# Side-chain swaps in a nanobody against a Paracoccaceae monooxygenase

The starting design is a nanobody that rests on a largely nonpolar patch of an antibiotic biosynthesis monooxygenase from Paracoccaceae. All structures and binding outcomes here are computed, not measured.

Target sequence: MSTQPATITAEGAGPVLEIVTFRLLDGTDEAAFLTAAAGTEALLRERGSLVRRALVRDADGLWTDVVEWTSIEAAMAAAEAVMSHPDFAPFGAMIDPGTVTMRHAPIRWRMD

Starting nanobody, numbered sequentially along the chain: EVQLVESGGGLVQAGGSLRLSCVASGITKLSPFMAWYRQPPGNERDWVATIPGSFTYYADSVKGRFTVSRDNAKNTLYLQMNSLEPEDTATYYCWDNFRNIWGQGTLVTVSS

In silico complex, binder last:
């Protein structure tokens, strides 16, 4: 079993988890979507505030993009930078914008 | 303490125009991901328009007629609605995606 200690952070001052759920536009190829997602990595890491990311999909086709940022301010700054960037456009263009749900929550406890 | 307040709704004849405003208070700037939704009488809340950063996206039913915009100096999101149809009758809501907060809504009634 892992012996890594749990980390508790102060509310509003530390890392946040960004949780985005969505569906893809009809007829979107999953391999093409994953390629587009991979194309965003350098852009997301550029500001130095990305801690980790996982992009998952359930059997019903609901995708979840889970990103840990160093702070809510970092998450907002990253969003401002990426939403105008051409390397993000192929990824964003495959997502059905009417299905997007996004929330941010401070991490109160985690383990690795 | 962060609040979104919509205004500008009212009764308008088909073919007319209205401009909705959403003023944010309790913050120093709007989030980079703001949206408009609407809830027609007796129906579920539907997505209308999203303005991530400087880009705009619209539901097919409003594309070409509605324009979303923002004025960050005034912490205000706008929705310009032209060529209104009776089917546009709804309560319109402003949404801050990053903070996951909604305004109280403003009613738009389009008469034939």
């Amino acid at each position: 079993m892992s012996t890594q200690p749990a980390t508790i952070t102060a509310e509003g001052a530390g890392p946040v988890l960004e949780i985005v759920t969505f569906r893809l536009l009809d007829g979107t190829d999953e391999a093409a979507f994953l390629t587009a997602a991979a194309g965003t990595e350098a852009l997301l890491r550029e500001r130095g505030s990305l801690v980790r990311r996982a992009l998952v999909r359930d059997a019903d086709g609901l995708w979840t993009d889970v990103v840990e940022w160093t702070s809510i301010e970092a998450a907002m700054a990253a969003a401002e930078a990426v939403m105008s960037h051409p390397d993000f456009a192929p990824f964003g263009a495959m997502i059905d914008p009417g299905t997007v749900t996004m929330r941010h929550a401070p991490i109160r406890w985690r383990m690795d | 303490e962060v609040q979104l307040v919509e205004s500008g709704g009212g009764l308008v004849q088909a073919g007319g125009s209205l401009r909705l405003s959403c003023v944010a208070s309790g913050i120093t700037k709007l989030s980079p991901f703001m949206a408009w939704y609407r809830q027609p009488p007796g129906n579920e809340r539907d997505w209308v328009a999203t303005i991530p950063g400087s880009f705009t996206y619209y539901a097919d039913s409003v594309k070409g007629r509605f324009t979303v915009s923002r004025d960050n100096a005034k912490n205000t999101l706008y929705l310009q609605m032209n060529s209104l149809e009776p089917e546009d009758t709804a309560t319109y809501y402003c949404w801050d995606n990053f903070r996951n907060i909604w305004g109280q809504g403003t009613l738009v009634t389009v008469s034939s």

In the binder's CDR1, K29 forms a salt bridge with target E80, P32 lies against target M76, A79 and E80, and F33 meets target M83. P52 and F55 of CDR2 also contact target M83, with F55 reaching target S84. Framework W47 covers target P97 and G98. In CDR3, N97 touches target M102, while F98 sits between the target's helical A75, M76 and A79 and its strand residues M102 and H104.

## Trial 1: F98->W

The F98->W swap is predicted to boost affinity for the target. Tryptophan keeps phenylalanine's contacts with target A75, M76, A79, M102 and H104. The partners are unchanged, but the larger ring may fill the space between helix and strand more fully. W98 is carried forward.

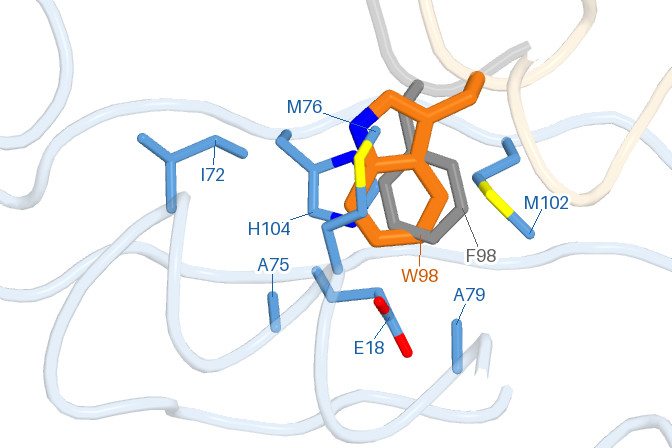
F98->W near target M76, M102 and H104, with the old side chain gray, the new one orange and target residues blue. In every panel, a dashed line is a polar contact in that particular model; the description keeps to bonds found in a majority of the models.

## Trial 2: Y57->V

All told, the Y57->V variant is expected to bind far more weakly than the best design so far. The CDR2 tyrosine rests against target P97, whereas the variant has no reliable placement. Aromatic rings stack well on proline, and valine is probably too short to substitute.

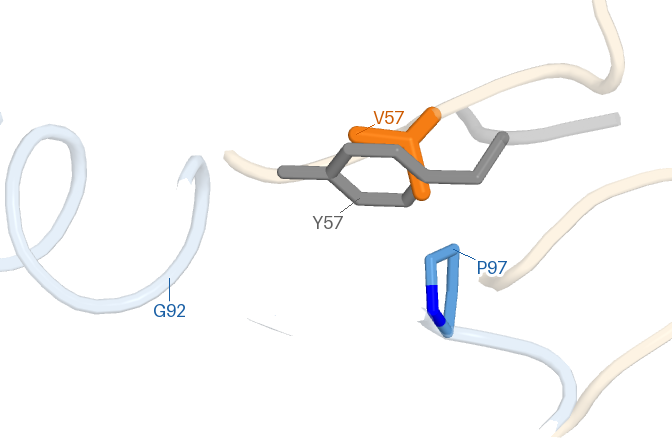
Y57->V beside target G92 and P97.

## Trial 3: G53->A and Y57->H

Combining G53->A with Y57->H brings a large predicted loss in binding. Binder G53 grazes target M83 and S84, and Y57 covers target P97. The variant cannot be placed confidently. The smaller, more polar histidine may cover proline poorly, although the swaps cannot be separated.

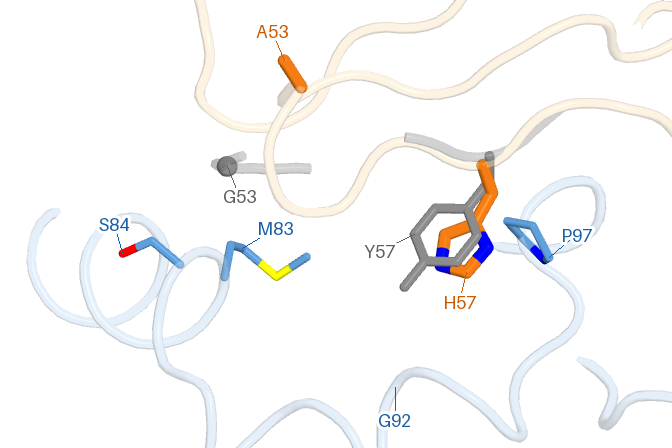
G53->A and Y57->H near target M83, S84 and P97.

## Trial 4: F33->Y and P52->M

If the binder is given F33->Y and P52->M, it is expected to bind much worse. Position 33 keeps target M102 but trades M83 for V100. Methionine at 52 contacts target M83 and F88, where proline only brushed M83. These contacts do not explain the loss, though burying a hydroxyl or loosening CDR2 could be costly.

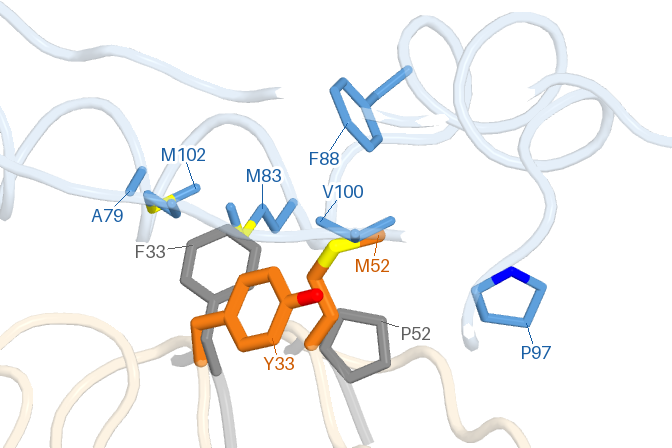
F33->Y and P52->M among target M83, F88, V100 and M102.

## Trial 5: K29->R and P32->A

The variant with K29->R and P32->A binds far worse in the prediction, and its position on the target is uncertain. Arginine retains the charge that pairs K29 with target E80. Alanine offers less surface and rigidity than proline against target M76, A79 and E80, making it a plausible but unproven cause.

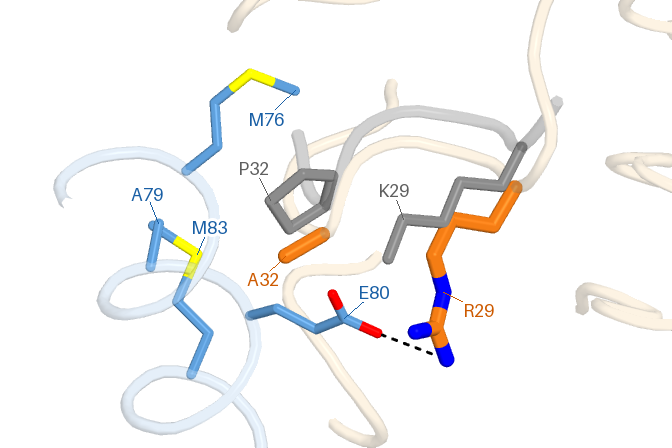
K29->R and P32->A facing target M76, A79 and E80.

## Trial 6: S54->F and F55->L

The S54->F and F55->L swaps are predicted to compromise affinity severely. Binder S54 hydrogen-bonds to target S84, including through backbone, while F55 lies against target M83 and S84. No dependable complex emerges for the variant. Exchanging a small hydroxyl side chain for a bulky ring may disrupt this polar contact.

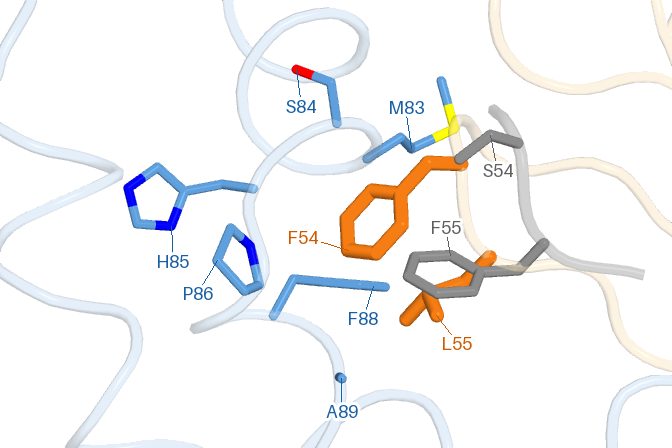
S54->F and F55->L beside target M83, S84 and the residues that follow.

## Trial 7: K29->F and P52->F

Overall, the K29->F and P52->F variant is modelled to bind far more weakly, with no settled arrangement. Phenylalanine at 29 cannot form lysine's salt bridge with target E80. At 52, it may crowd a spot where proline lightly touches target M83.

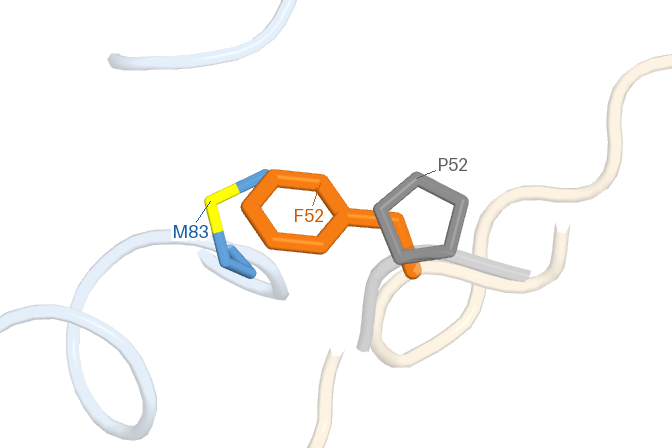
P52->F near target M83, with the variant laid onto the earlier design's pose.

## Trial 8: P32->L and F33->I

Pairing P32->L with F33->I causes a steep fall in predicted binding and leaves the pose unresolved. The original proline contacts target M76, A79 and E80, and the phenylalanine spans target M83 and M102. Both replacements are nonpolar, which suggests that shape matters here as well as hydrophobicity.

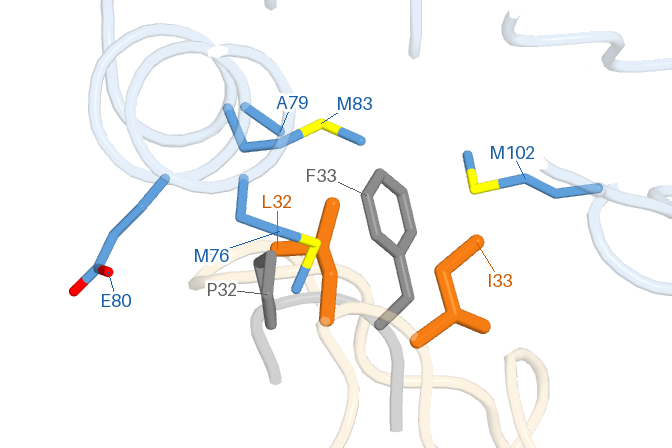
P32->L and F33->I against target M76, A79, E80, M83 and M102.

## Trial 9: F55->N and W98->Y

Given F55->N and W98->Y, the binder is expected to bind worse. Asparagine only skims target M83, losing phenylalanine's closer contact with it and with S84. Tyrosine keeps all of tryptophan's partners, but its smaller ring may fill the site less well. Either swap could be responsible.

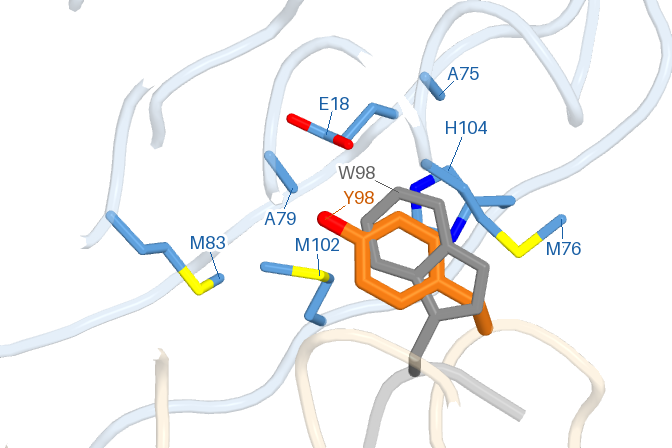
W98->Y among target A75, M76, A79, M102 and H104.

## Trial 10: G53->M and N97->L

The variant with G53->M and N97->L is predicted to bind about as well as the best design so far. Methionine makes firmer contact with target M83 than glycine does. Leucine settles against target V100, where asparagine brushed V100, T101 and M102. Binder S54 gains a hydrogen bond to the target M83 backbone, while F55 loses its contact with that residue, so the changes may cancel. Neither swap is kept.

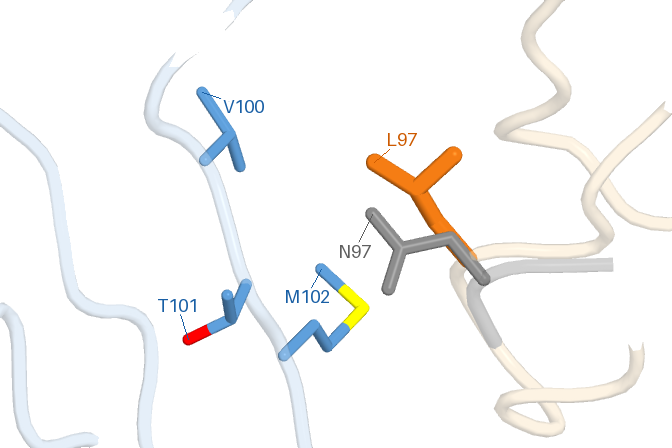
N97->L beside target V100, T101 and M102.

## Trial 11: T50->V and F55->I

Together, T50->V and F55->I raise predicted affinity. Valine replaces threonine's hydroxyl with a methyl group and turns a glancing contact with target P97 into closer nonpolar packing. Isoleucine touches target M83 and S84 more lightly than phenylalanine does.

Elsewhere, binder F33 gains contact with target V100, and W98 gains a backbone hydrogen bond to target H104, suggesting a small resettling of the interface. Neither swap can be credited alone, and both join W98 in the best design so far.

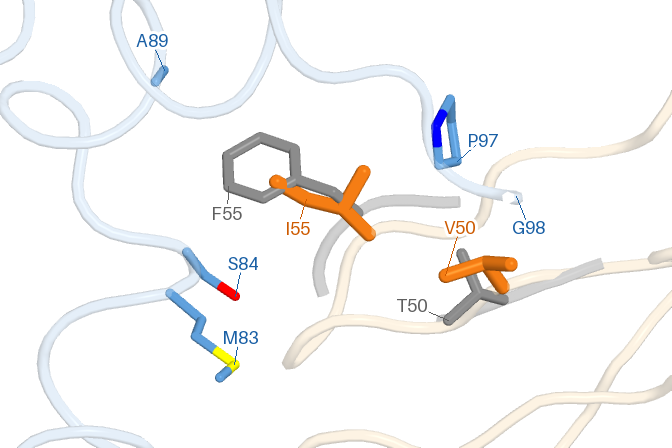
T50->V and F55->I near target P97, G98, M83 and S84.

## Trial 12: N100->Q

On balance, the N100->Q variant is computed to bind far more weakly, and it cannot be positioned reliably. The CDR3 asparagine only grazes target M102, so this contact does not explain such a large effect from one extra methylene. It may instead help shape the loop.

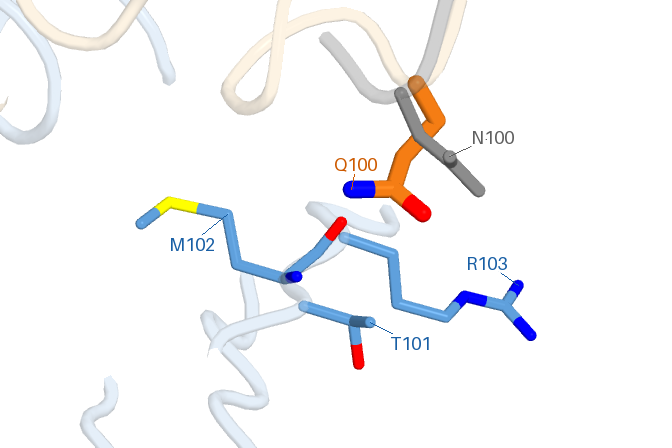
N100->Q near target T101, M102 and R103, with the variant laid onto the earlier design's pose.

## Trial 13: N97->K

Introducing N97->K leads to a large predicted loss. Asparagine and lysine both hydrogen-bond to the backbone of target V100, so the contacts do not account for the result. The long, charged side chain may fit poorly among its present neighbors.

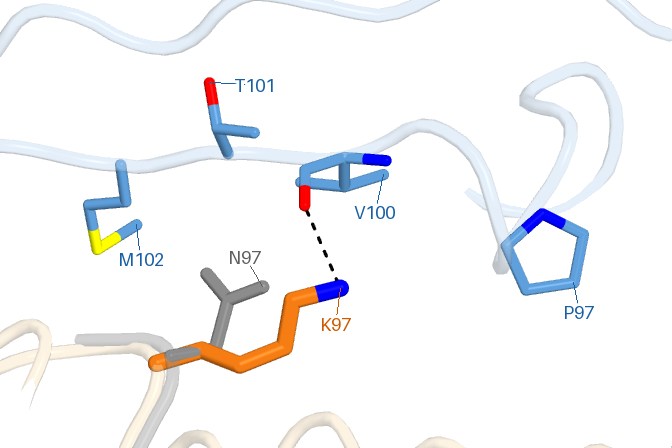
N97->K beside target P97, V100, T101 and M102.

## Trial 14: N97->K and N100->Q

If the binder receives both N97->K and N100->Q, it is expected to bind much worse. The original asparagines bond to the target V100 backbone and brush target M102, respectively, while the variant finds no trustworthy pose. Each swap is unfavorable alone, and neither rescues the other.

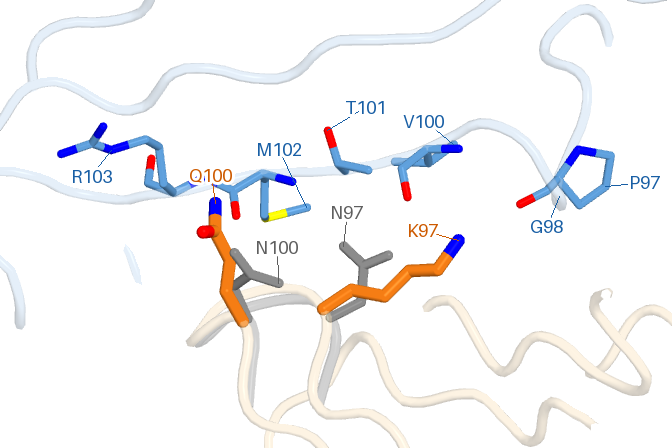
N97->K and N100->Q along target V100 to R103, with the variant laid onto the earlier design's pose.

## Trial 15: F33->E and N97->L

The variant with F33->E and N97->L binds far worse in the model and adopts a different pose. Phenylalanine's packing against target M83, V100 and M102 gives way to glutamate's faint contacts with M102, R103 and H104. Leucine loses asparagine's bond to the target V100 backbone and skims target M83 and M102. Because L97 appears without a net penalty in trial 10, placing a charge on this nonpolar patch is the likelier cause.

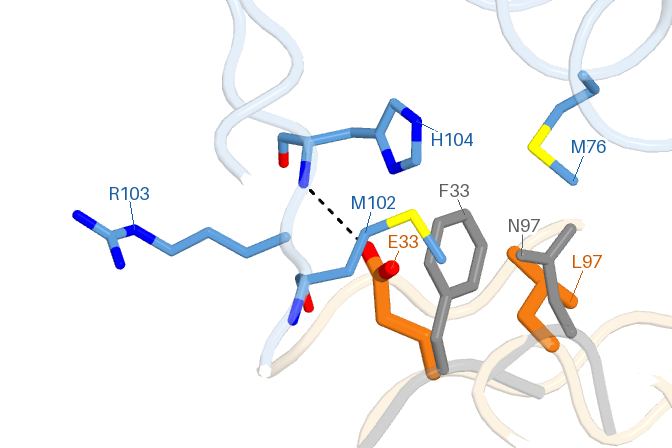
F33->E and N97->L near target M102, R103 and H104, with the old binder laid onto the new pose.

## Trial 16: F33->N and N100->I

The F33->N and N100->I swaps are predicted to weaken affinity sharply, leaving no credible placement. A small amide is a poor substitute for the ring covering target M83, V100 and M102. Binder N100, which lightly touches target M102, is already known to be sensitive in the predictions, so both swaps may contribute.

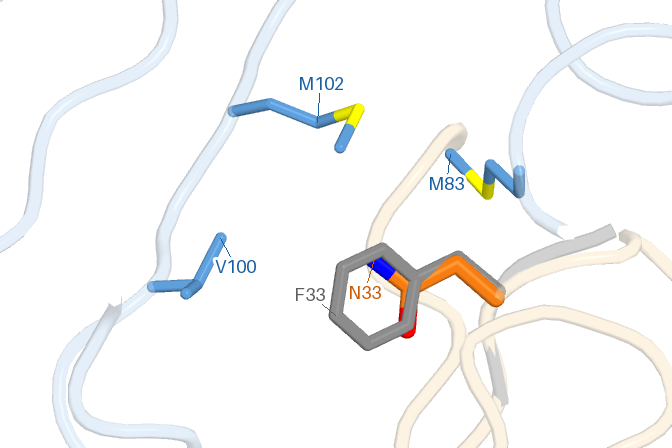
F33->N near target M83, V100 and M102, with the variant laid onto the earlier design's pose.

## Trial 17: W95->N and N97->K

All told, the W95->N and N97->K variant is predicted to bind more strongly. Asparagine at 95 gives up tryptophan's contact with target T101 and makes no lasting contact of its own. Lysine keeps the hydrogen bond to the target V100 backbone and now also lies against that residue.

Comparison with trial 13 shows that K97 fares much better once W95 is replaced, perhaps because the smaller neighbor leaves it room. W95->N is not tested alone. Both swaps are kept.

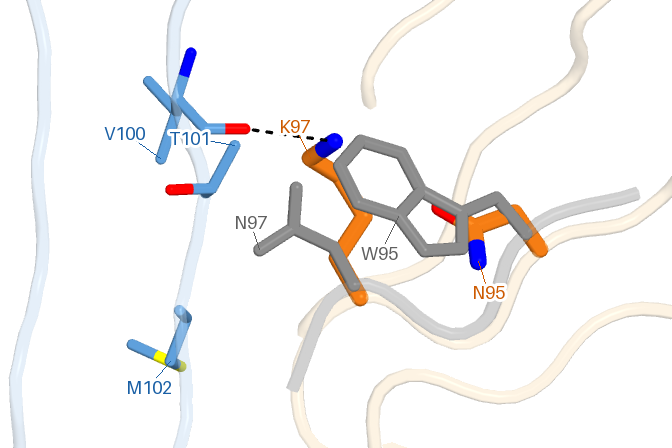
W95->N and N97->K beside target V100, T101 and M102.

## The best design and what the target favors

The best design overall carries T50->V, F55->I, W95->N, N97->K and F98->W. It is predicted to bind far better than the start, with a confidently modelled interface.

Final nanobody: EVQLVESGGGLVQAGGSLRLSCVASGITKLSPFMAWYRQPPGNERDWVAVIPGSITYYADSVKGRFTVSRDNAKNTLYLQMNSLEPEDTATYYCNDKWRNIWGQGTLVTVSS

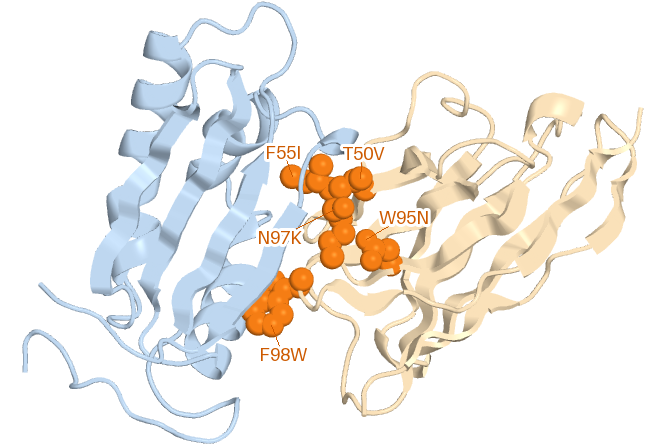
The final complex, with the target pale blue, the binder pale orange and side chains that differ from the start as orange spheres.

The predictions favor nonpolar side chains of well-matched shape. Binder position 98 suits a large aromatic: tryptophan contacts target I72, A75, M76, M102 and H104 in the final design. F33 covers target M83, V100 and M102, while P32 and P52 provide compact, rigid contacts with the target's M76 to M83 stretch. Binder W47, V50 and Y57 surround target P97. Position 55 does not need an aromatic ring, at least alongside V50.

The favored polar contacts are binder K29 with target E80, binder S54 with target S84, and binder K97 with the target V100 backbone.

The predictions argue against shrinking Y57, replacing N100, or installing K97 while W95 remains. They also disfavor polar or charged residues at 33, replacing either contact proline, and bulky rings at 29 or 54, although that evidence comes only from paired swaps.